# A nanobody for the tryptophan face of thioredoxin

The most distinctive feature of this site is a tryptophan beside the catalytic cysteines of the target, bacterial thioredoxin, which reduces disulfide bonds in other proteins. Its broad aromatic surface sits in a loop, next to a second loop rich in hydrophobic residues and a helix that adds more of them. The binder is a nanobody, a single antibody domain that reaches its target through three loops, CDR1 to CDR3. Every verdict on binding here comes from a computed interface score, and the structures are models too; nothing has been measured.

Target, thioredoxin: MVEVITEQNFDKVVMGADLPVLVDFYATWCGPCKQMAPVIEELSEDLEGKALFGKVNVDENINLAQRYKIMQVPTFLFVKDGKVMSRETGGISKEELAEELGVWL

Starting nanobody: QVQLVESGGGSVQAGGSLRLSCAASGKVSDINVFGWFRQAPGKEREGVAALLRRDGSTYYADSVKGRFTVSLDNAKNTVYLQMNSLKPEDTALYYCAATIFWSGDLLSPDEYSYWGQGTQVTVSA

Co-folded model of the target and the binder:
């Protein structure tokens, strides 16, 4: 499942997680973001128990997005042990996301 | 919210120069991209120039590259478009635009959230 992340829960849910976390920074008007949403949901089911998945609406969480220097959407942050390990900007395949996340599993 | 007000439009002879200004007010600190667009009568609005605030990177339509320069004065929250070597085909209503986030082409008007009222530029042969 993909958890809704906000400024209020980001530190607890993402930075405090004991599993790797993929965070999808998106906007509702963003075409590539809409195409990626079902891909992220499917991947979250495939990796249940091995990785956590969250999404952040940038328009509702501008300060959080700016803290991580998000400018272009979608942007995916890969977080492990409270550290941002890598990021990807733009739409990418489910396989590419799984490969990137797998580096940190 | 962000408000944008253009100024500096006018009439010039071909080969002349104009500098457009766009004064930004409101939550300007949130803005990451500024753009200039233009619309000639009977045509679609088209991108002219864009500036990424973070690193000062600039982007230009091929038709204006080498002739137009976009710049930002952060202290004044003012974006400029210096237009040199003007041609009659540059005649249009020029708009300033701004956005916090984008997903695609910085010269696409669909990427921008905030718009000014426009300032007319007329270039005589």
């Amino acid at each position: 499942m993909v958890e809704v992340i906000t400024e209020q829960n980001f530190d607890k849910v993402v930075m405090g997680a004991d599993l790797p976390v993929l965070v999808d920074f998106y906007a509702t008007w963003c075409g590539p973001c809409k195409q990626m949403a079902p891909v992220i949901e499917e991947l979250s089911e495939d990796l249940e128990g091995k990785a956590l998945f969250g999404k952040v609406n940038v328009d509702e969480n501008i300060n959080l997005a700016q803290r991580y220097k998000i400018m272009q959407v979608p942007t995916f942050l890969f977080v492990k042990d409270g550290k941002v390990m890598s990021r990807e900007t733009g739409g990418i395949s489910k396989e590419e996301l799984a490969e990137e996340l797998g580096v940190w599993l | 919210q962000v408000q944008l007000v253009e100024s500096g439009g006018g009439s010039v002879q071909a080969g002349g120069s104009l500098r457009l200004s766009c004064a930004a007010s409101g939550k300007v600190s949130d803005i990451n991209v500024f753009g200039w667009f233009r619309q000639a009568p009977g045509k679609e609005r088209e991108g002219v120039a864009a500036l990424l605030r973070r690193d000062g990177s600039t982007y230009y339509a091929d038709s204006v590259k080498g002739r137009f320069t976009v710049s930002l004065d952060n202290a004044k929250n003012t974006v400029y478009l210096q237009m040199n070597s003007l041609k009659p085909e540059d005649t249009a209503l020029y708009y300033c635009a701004a956005t916090i986030f984008w997903s695609g082409d910085l010269l696409s008007p669909d990427e921008y959230s905030y718009w000014g009222q426009g300032t007319q530029v007329t270039v005589s042969a």

Residues are numbered sequentially along each chain. The tryptophan is W29 of the target. Around it lie C30 and P32, the loop I70–V73, and the helix residues V58, D59, I62, A65 and Q66. In the starting design, CDR3 of the binder does most of the work: F101 sits among W29, V58, I62, A65, I70 and M71, while W102 pairs backbone to backbone with M71 and V73. N32 in CDR1 and R54 in CDR2 both meet M71.

## I100F

I100, in the binder's CDR3, rests against I62 on the target helix. This substitution trades a branched aliphatic side chain for a larger, flat aromatic one. The design is predicted to bind worse, so the starting design remains the working design. F100 loses I62 and only grazes M71. Its greater bulk probably fits less well beside the helix.

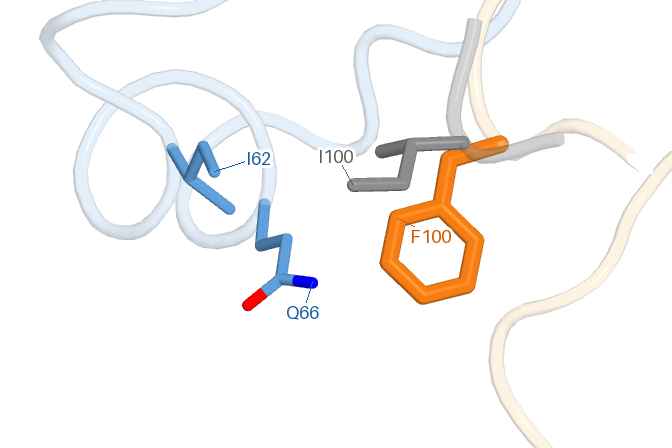
I100F on the binder, with the old side chain in gray, the new one in orange and target residues I62 and Q66 in blue. Throughout, dashed lines are the polar contacts of just the one model drawn; the text follows the consensus of the predictions, so the two can differ.

## S103F

S103 is a small, polar CDR3 residue lying against C30 and V73 of the target. Phenylalanine is much larger and has no hydroxyl. This design ranks lower than the working design, which stays unchanged. Yet F103 keeps both neighbors and adds W29 and P32, so the contacts don't explain the loss. More contact is evidently not enough here.

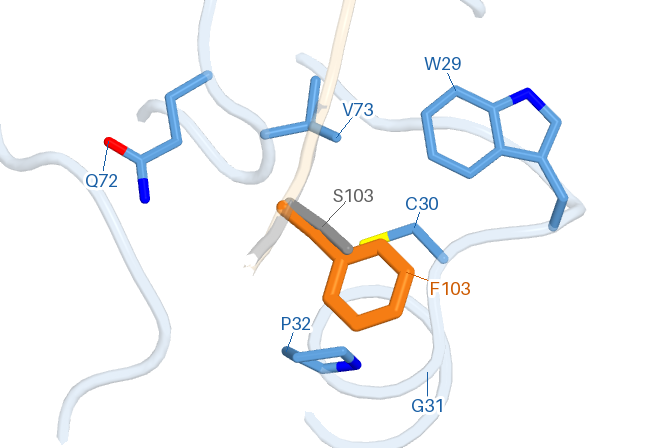
S103F on the binder, beside target residues W29, C30, P32 and V73.

## F101Y

F101 is the binder side chain surrounded by W29, V58, I62, A65, I70 and M71. Tyrosine keeps the ring and adds one hydroxyl. The substitution is predicted to weaken binding greatly, and it is not kept. The model no longer places the interface with confidence, so new contacts can't be read. A likely reason is that the added polar group is poorly suited to such hydrophobic surroundings.

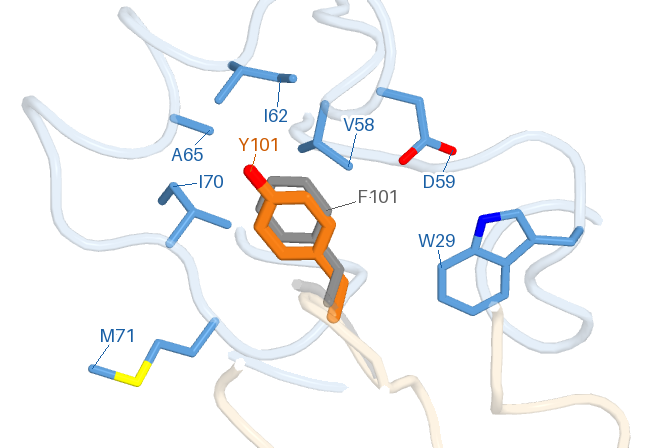
F101Y on the binder, among target residues W29, V58, I62, A65, I70 and M71.

## D30I

D30, in CDR1, makes only slight contact with the target's Q66. Isoleucine removes its negative charge and offers a hydrophobic surface instead. The predicted binding is about the same, and the working design carries on without the change. I30 does settle more fully against Q66, but a hydrophobic side chain gains little from a polar partner, which may be why the extra contact doesn't pay.

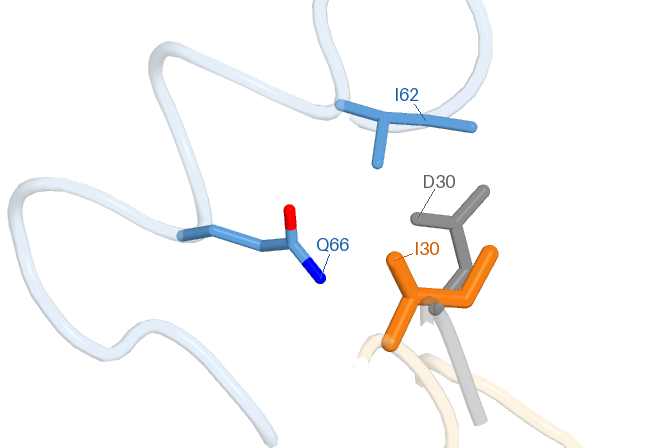
D30I on the binder, near target residues I62 and Q66.

## N32Y

N32, also in CDR1, lies against M71 of the target. Tyrosine is still partly polar but far larger, and it replaces the compact amide with a phenol ring. The design ranks far lower, and asparagine stays. No reliable placement emerges for Y32. The space beside M71 may be too tight for the ring.

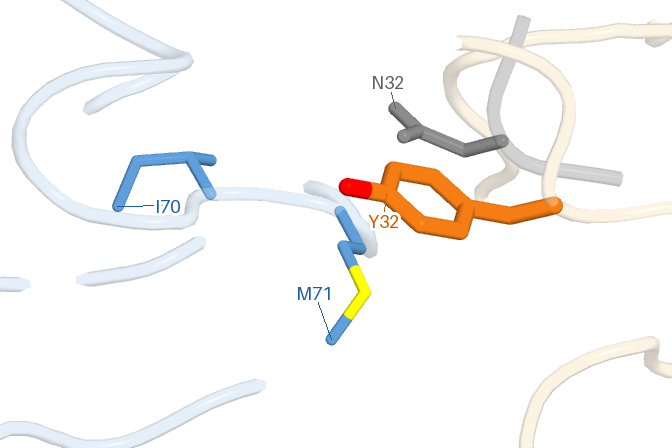
N32Y on the binder, near target residues I70 and M71.

## I100W + F101Y

Two neighbors in CDR3 change together here: I100, which touches I62, and F101, which sits in the hydrophobic cluster around W29 and M71. The pair is predicted to bind far worse, leaving the working design as it was. Neither new side chain has a trustworthy position. F101Y alone is already predicted to be very damaging, so this result says little about tryptophan at position 100.

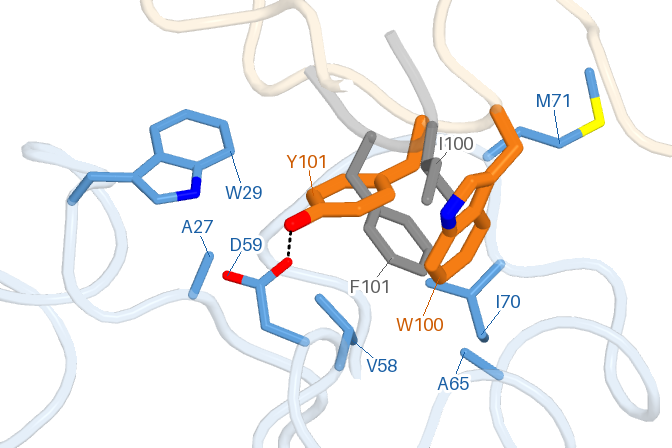
I100W + F101Y on the binder, with target residues W29, V58, A65, I70 and M71.

## E111Q

E111 lies near the end of CDR3 and has no steady contact with the target. Glutamine has nearly the same shape but no charge. This substitution is predicted to strengthen binding, and it enters the working design. Q111 now rests against W29, and S103 gains a hydrogen bond from its side chain to the backbone of V73. A neutral amide probably sits more easily against the tryptophan than a charged carboxylate does.

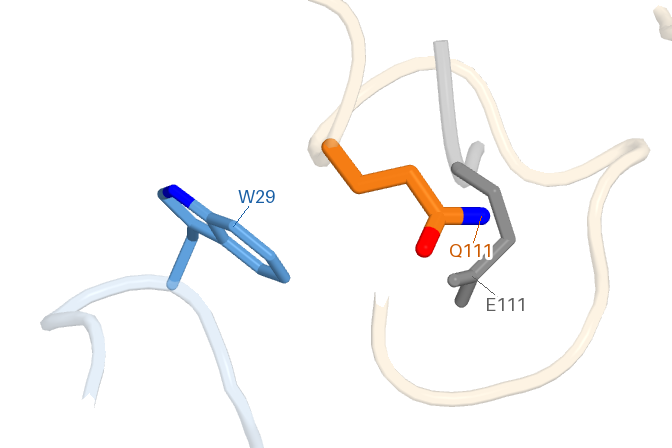
E111Q on the binder, beside target residue W29.

## R54G

R54, in CDR2, now only brushes M71 of the target. Glycine removes the whole side chain, charge included. The design ranks level with the working design, which keeps its arginine. G54 has no steady contact with the target. So little was touching before that there was probably little to lose.

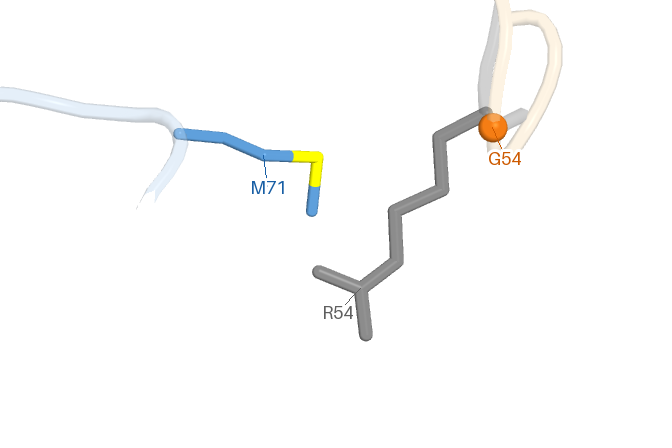
R54G on the binder, near target residue M71.

## F101G + Q111N

This design removes the side chain of F101, with all its hydrophobic contacts, and shortens Q111, which lies against W29. It is predicted to bind far worse, and neither change is carried forward. The new interface has no dependable pose. Losing the phenylalanine ring would remove a large hydrophobic surface, a plausible cause, but the pair can't show how much the shorter amide contributes.

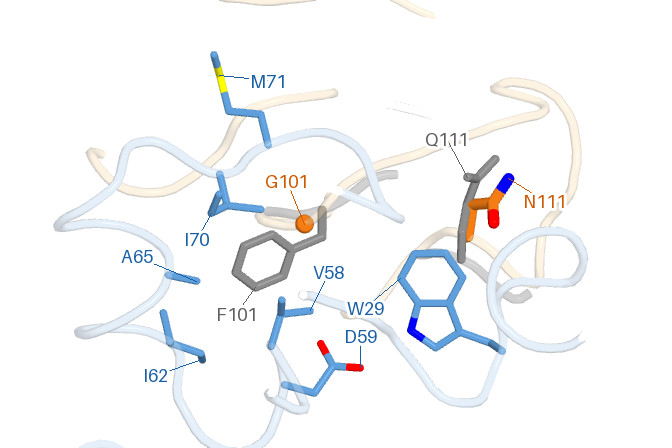
F101G + Q111N laid onto the earlier design's pose, with target residues W29, V58, I62, A65, I70 and M71.

## F101K

Here lysine takes the place of F101 among the same hydrophobic target residues. It is long enough to reach them but ends in a positive charge. Predicted binding drops sharply, and the working design keeps phenylalanine. Once more the model offers no confident placement. A charged group is likely to be costly among W29, V58, A65 and M71.

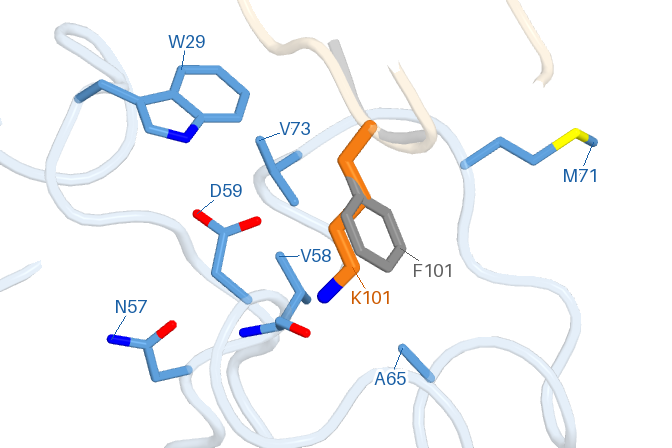
F101K laid onto the earlier design's pose, with target residues W29, V58, A65 and M71.

## N32I

N32 still lies against M71. Isoleucine is close to asparagine in size but lacks the polar amide, so it tests polarity more than bulk. The design is predicted to bind far worse, and N32 remains. I32 can't be placed with confidence. Since a side chain of similar size also fails in the model, the amide itself probably matters.

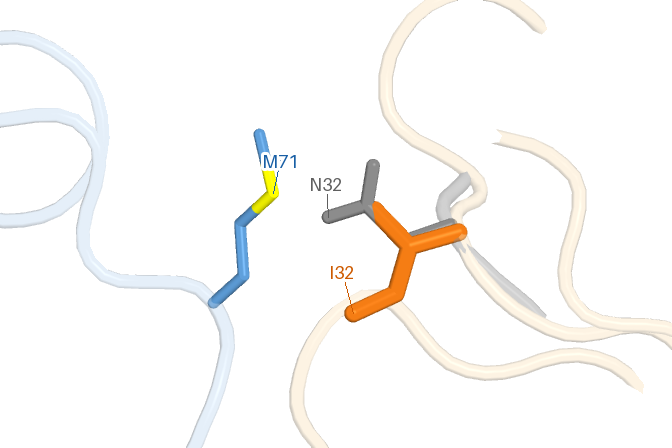
N32I on the binder, beside target residue M71.

## D110V

D110, next to Q111 in CDR3, only skims W29 of the target. Valine swaps its negative charge for a small hydrophobic side chain. The design ranks higher and becomes the working design, now carrying D110V and E111Q. V110 touches W29 just as lightly as before, so the listed contacts don't account for the gain. Losing a charge beside the aromatic surface may help.

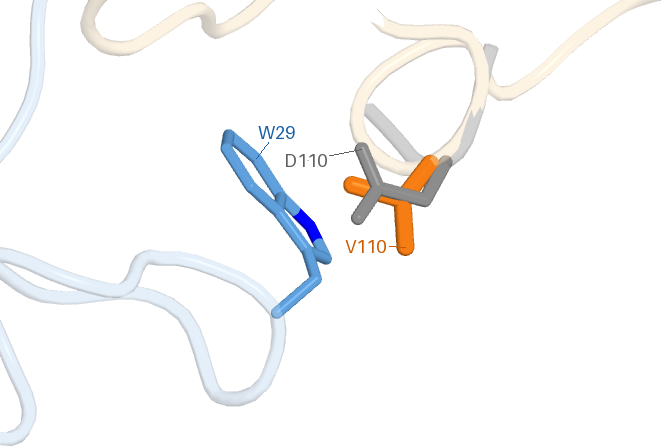
D110V on the binder, beside target residue W29.

## S103L

S103 now lies against W29, C30 and V73, and its side chain hydrogen-bonds to the backbone of V73. Leucine is larger, hydrophobic and unable to make that bond. The substitution is predicted to weaken binding greatly, so serine stays. The model has no confident position for L103. Loss of the hydroxyl is a likely contributor.

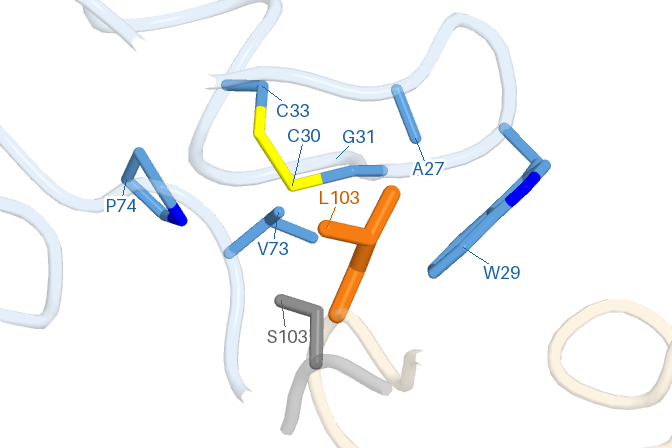
S103L laid onto the earlier design's pose, with target residues W29, C30 and V73.

## S103G

Glycine at the same position takes away the hydroxyl without adding bulk. S103 would lose both its contacts and its hydrogen bond to V73. The design ranks far lower, and the working design is unchanged. The pose is again uncertain. As size can't be the problem here, the missing hydroxyl is the simpler explanation.

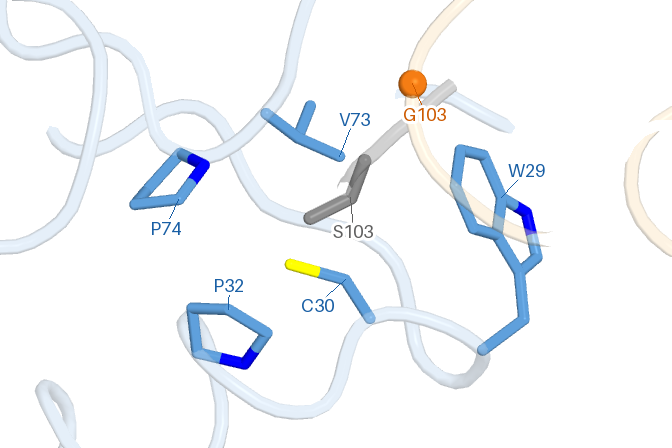
S103G on the binder, near target residues W29, C30, P32 and V73.

## D30G + N32R

Both substitutions fall in CDR1. In the working design D30 hydrogen-bonds to Q66, and N32 rests against M71. Glycine removes the first side chain, while arginine makes the second long and positively charged. Together they are predicted to bind far worse, and neither is kept. G30 and R32 barely reach their old partners, and S103 loses W29. The weakened contacts fit the result, but the two effects can't be separated.

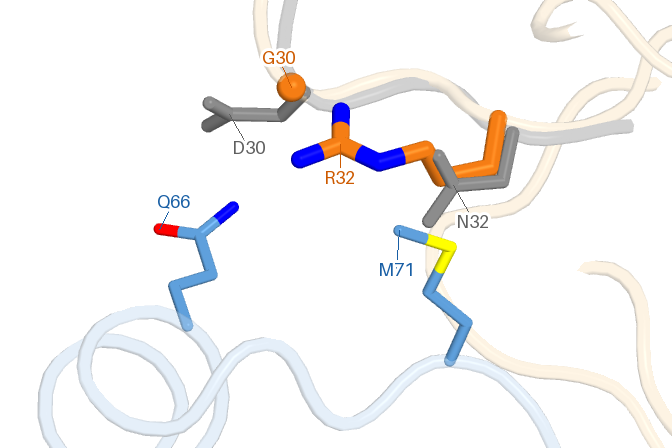
D30G + N32R on the binder, near target residues Q66 and M71.

## D30V + S103L

Valine replaces D30, ending its hydrogen bond to Q66, while leucine replaces S103, with its hydroxyl bonded to the backbone of V73. The pair ranks far lower, and the working design keeps both original residues. Neither new side chain is confidently placed. S103L alone is predicted to be just as harmful in kind, so the share due to D30V is unknown.

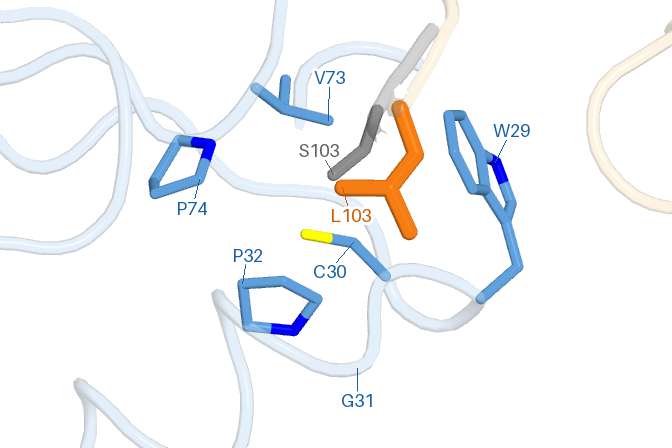
The S103L part of D30V + S103L on the binder, with target residues W29, C30, P32 and V73.

## W102Y + G104E

W102 bonds through its backbone to M71 and V73 and lays its side chain against Q72; G104 barely meets Q72. Tyrosine is a smaller aromatic, and glutamate gives position 104 a side chain and a negative charge. The pair is predicted to bind better and joins the working design. Y102 keeps the backbone bonds and touches both M71 and Q72, while E104 reaches P32. I100 loses I62, and S103 loses its packing against W29 and V73. The new contacts may outweigh those losses, but credit can't be divided between the two substitutions.

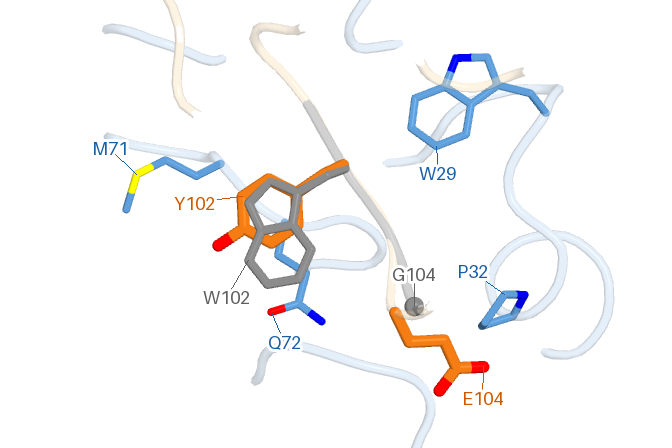
W102Y + G104E on the binder, with target residues P32, M71 and Q72.

## The final design

The best design carries W102Y, G104E, D110V and E111Q. It is predicted to bind far better than the starting design, with a confidently modelled interface.

Final nanobody: QVQLVESGGGSVQAGGSLRLSCAASGKVSDINVFGWFRQAPGKEREGVAALLRRDGSTYYADSVKGRFTVSLDNAKNTVYLQMNSLKPEDTALYYCAATIFYSEDLLSPVQYSYWGQGTQVTVSA

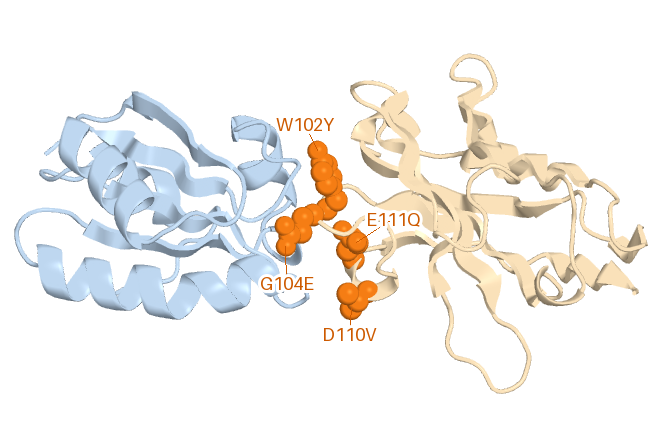
The whole complex, with thioredoxin in pale blue, the nanobody in pale orange and the side chains that differ from the start as orange spheres.

## What this target wants from a binder

The predictions favor a CDR3 that fills the hydrophobic surface around W29 and M71. Position 101 wants phenylalanine: tyrosine and lysine fail there in the model, and glycine fails alongside a second change. Position 103 wants serine, small and with a hydroxyl that can bond to the backbone of V73. Phenylalanine, leucine and glycine all rank lower, even when contact increases.

Position 102 accepts an aromatic side chain while its backbone holds M71 and V73. Tyrosine there, together with glutamate at 104 near P32, is favored only as a pair. At 110 and 111, beside W29, the neutral valine and glutamine are preferred to the original acids. That preference is local, since the acid at 104 belongs to a favored pair.

In CDR1, position 32 wants the compact amide of asparagine against M71; tyrosine and isoleucine are both predicted to be very harmful, and arginine fails in a pair. Position 30 is less certain: isoleucine was neutral in the starting design, but later changes came only in pairs. Arginine 54 appears dispensable. Isoleucine is preferred to phenylalanine at position 100, although its contact with I62 is not essential, since the final design does without it.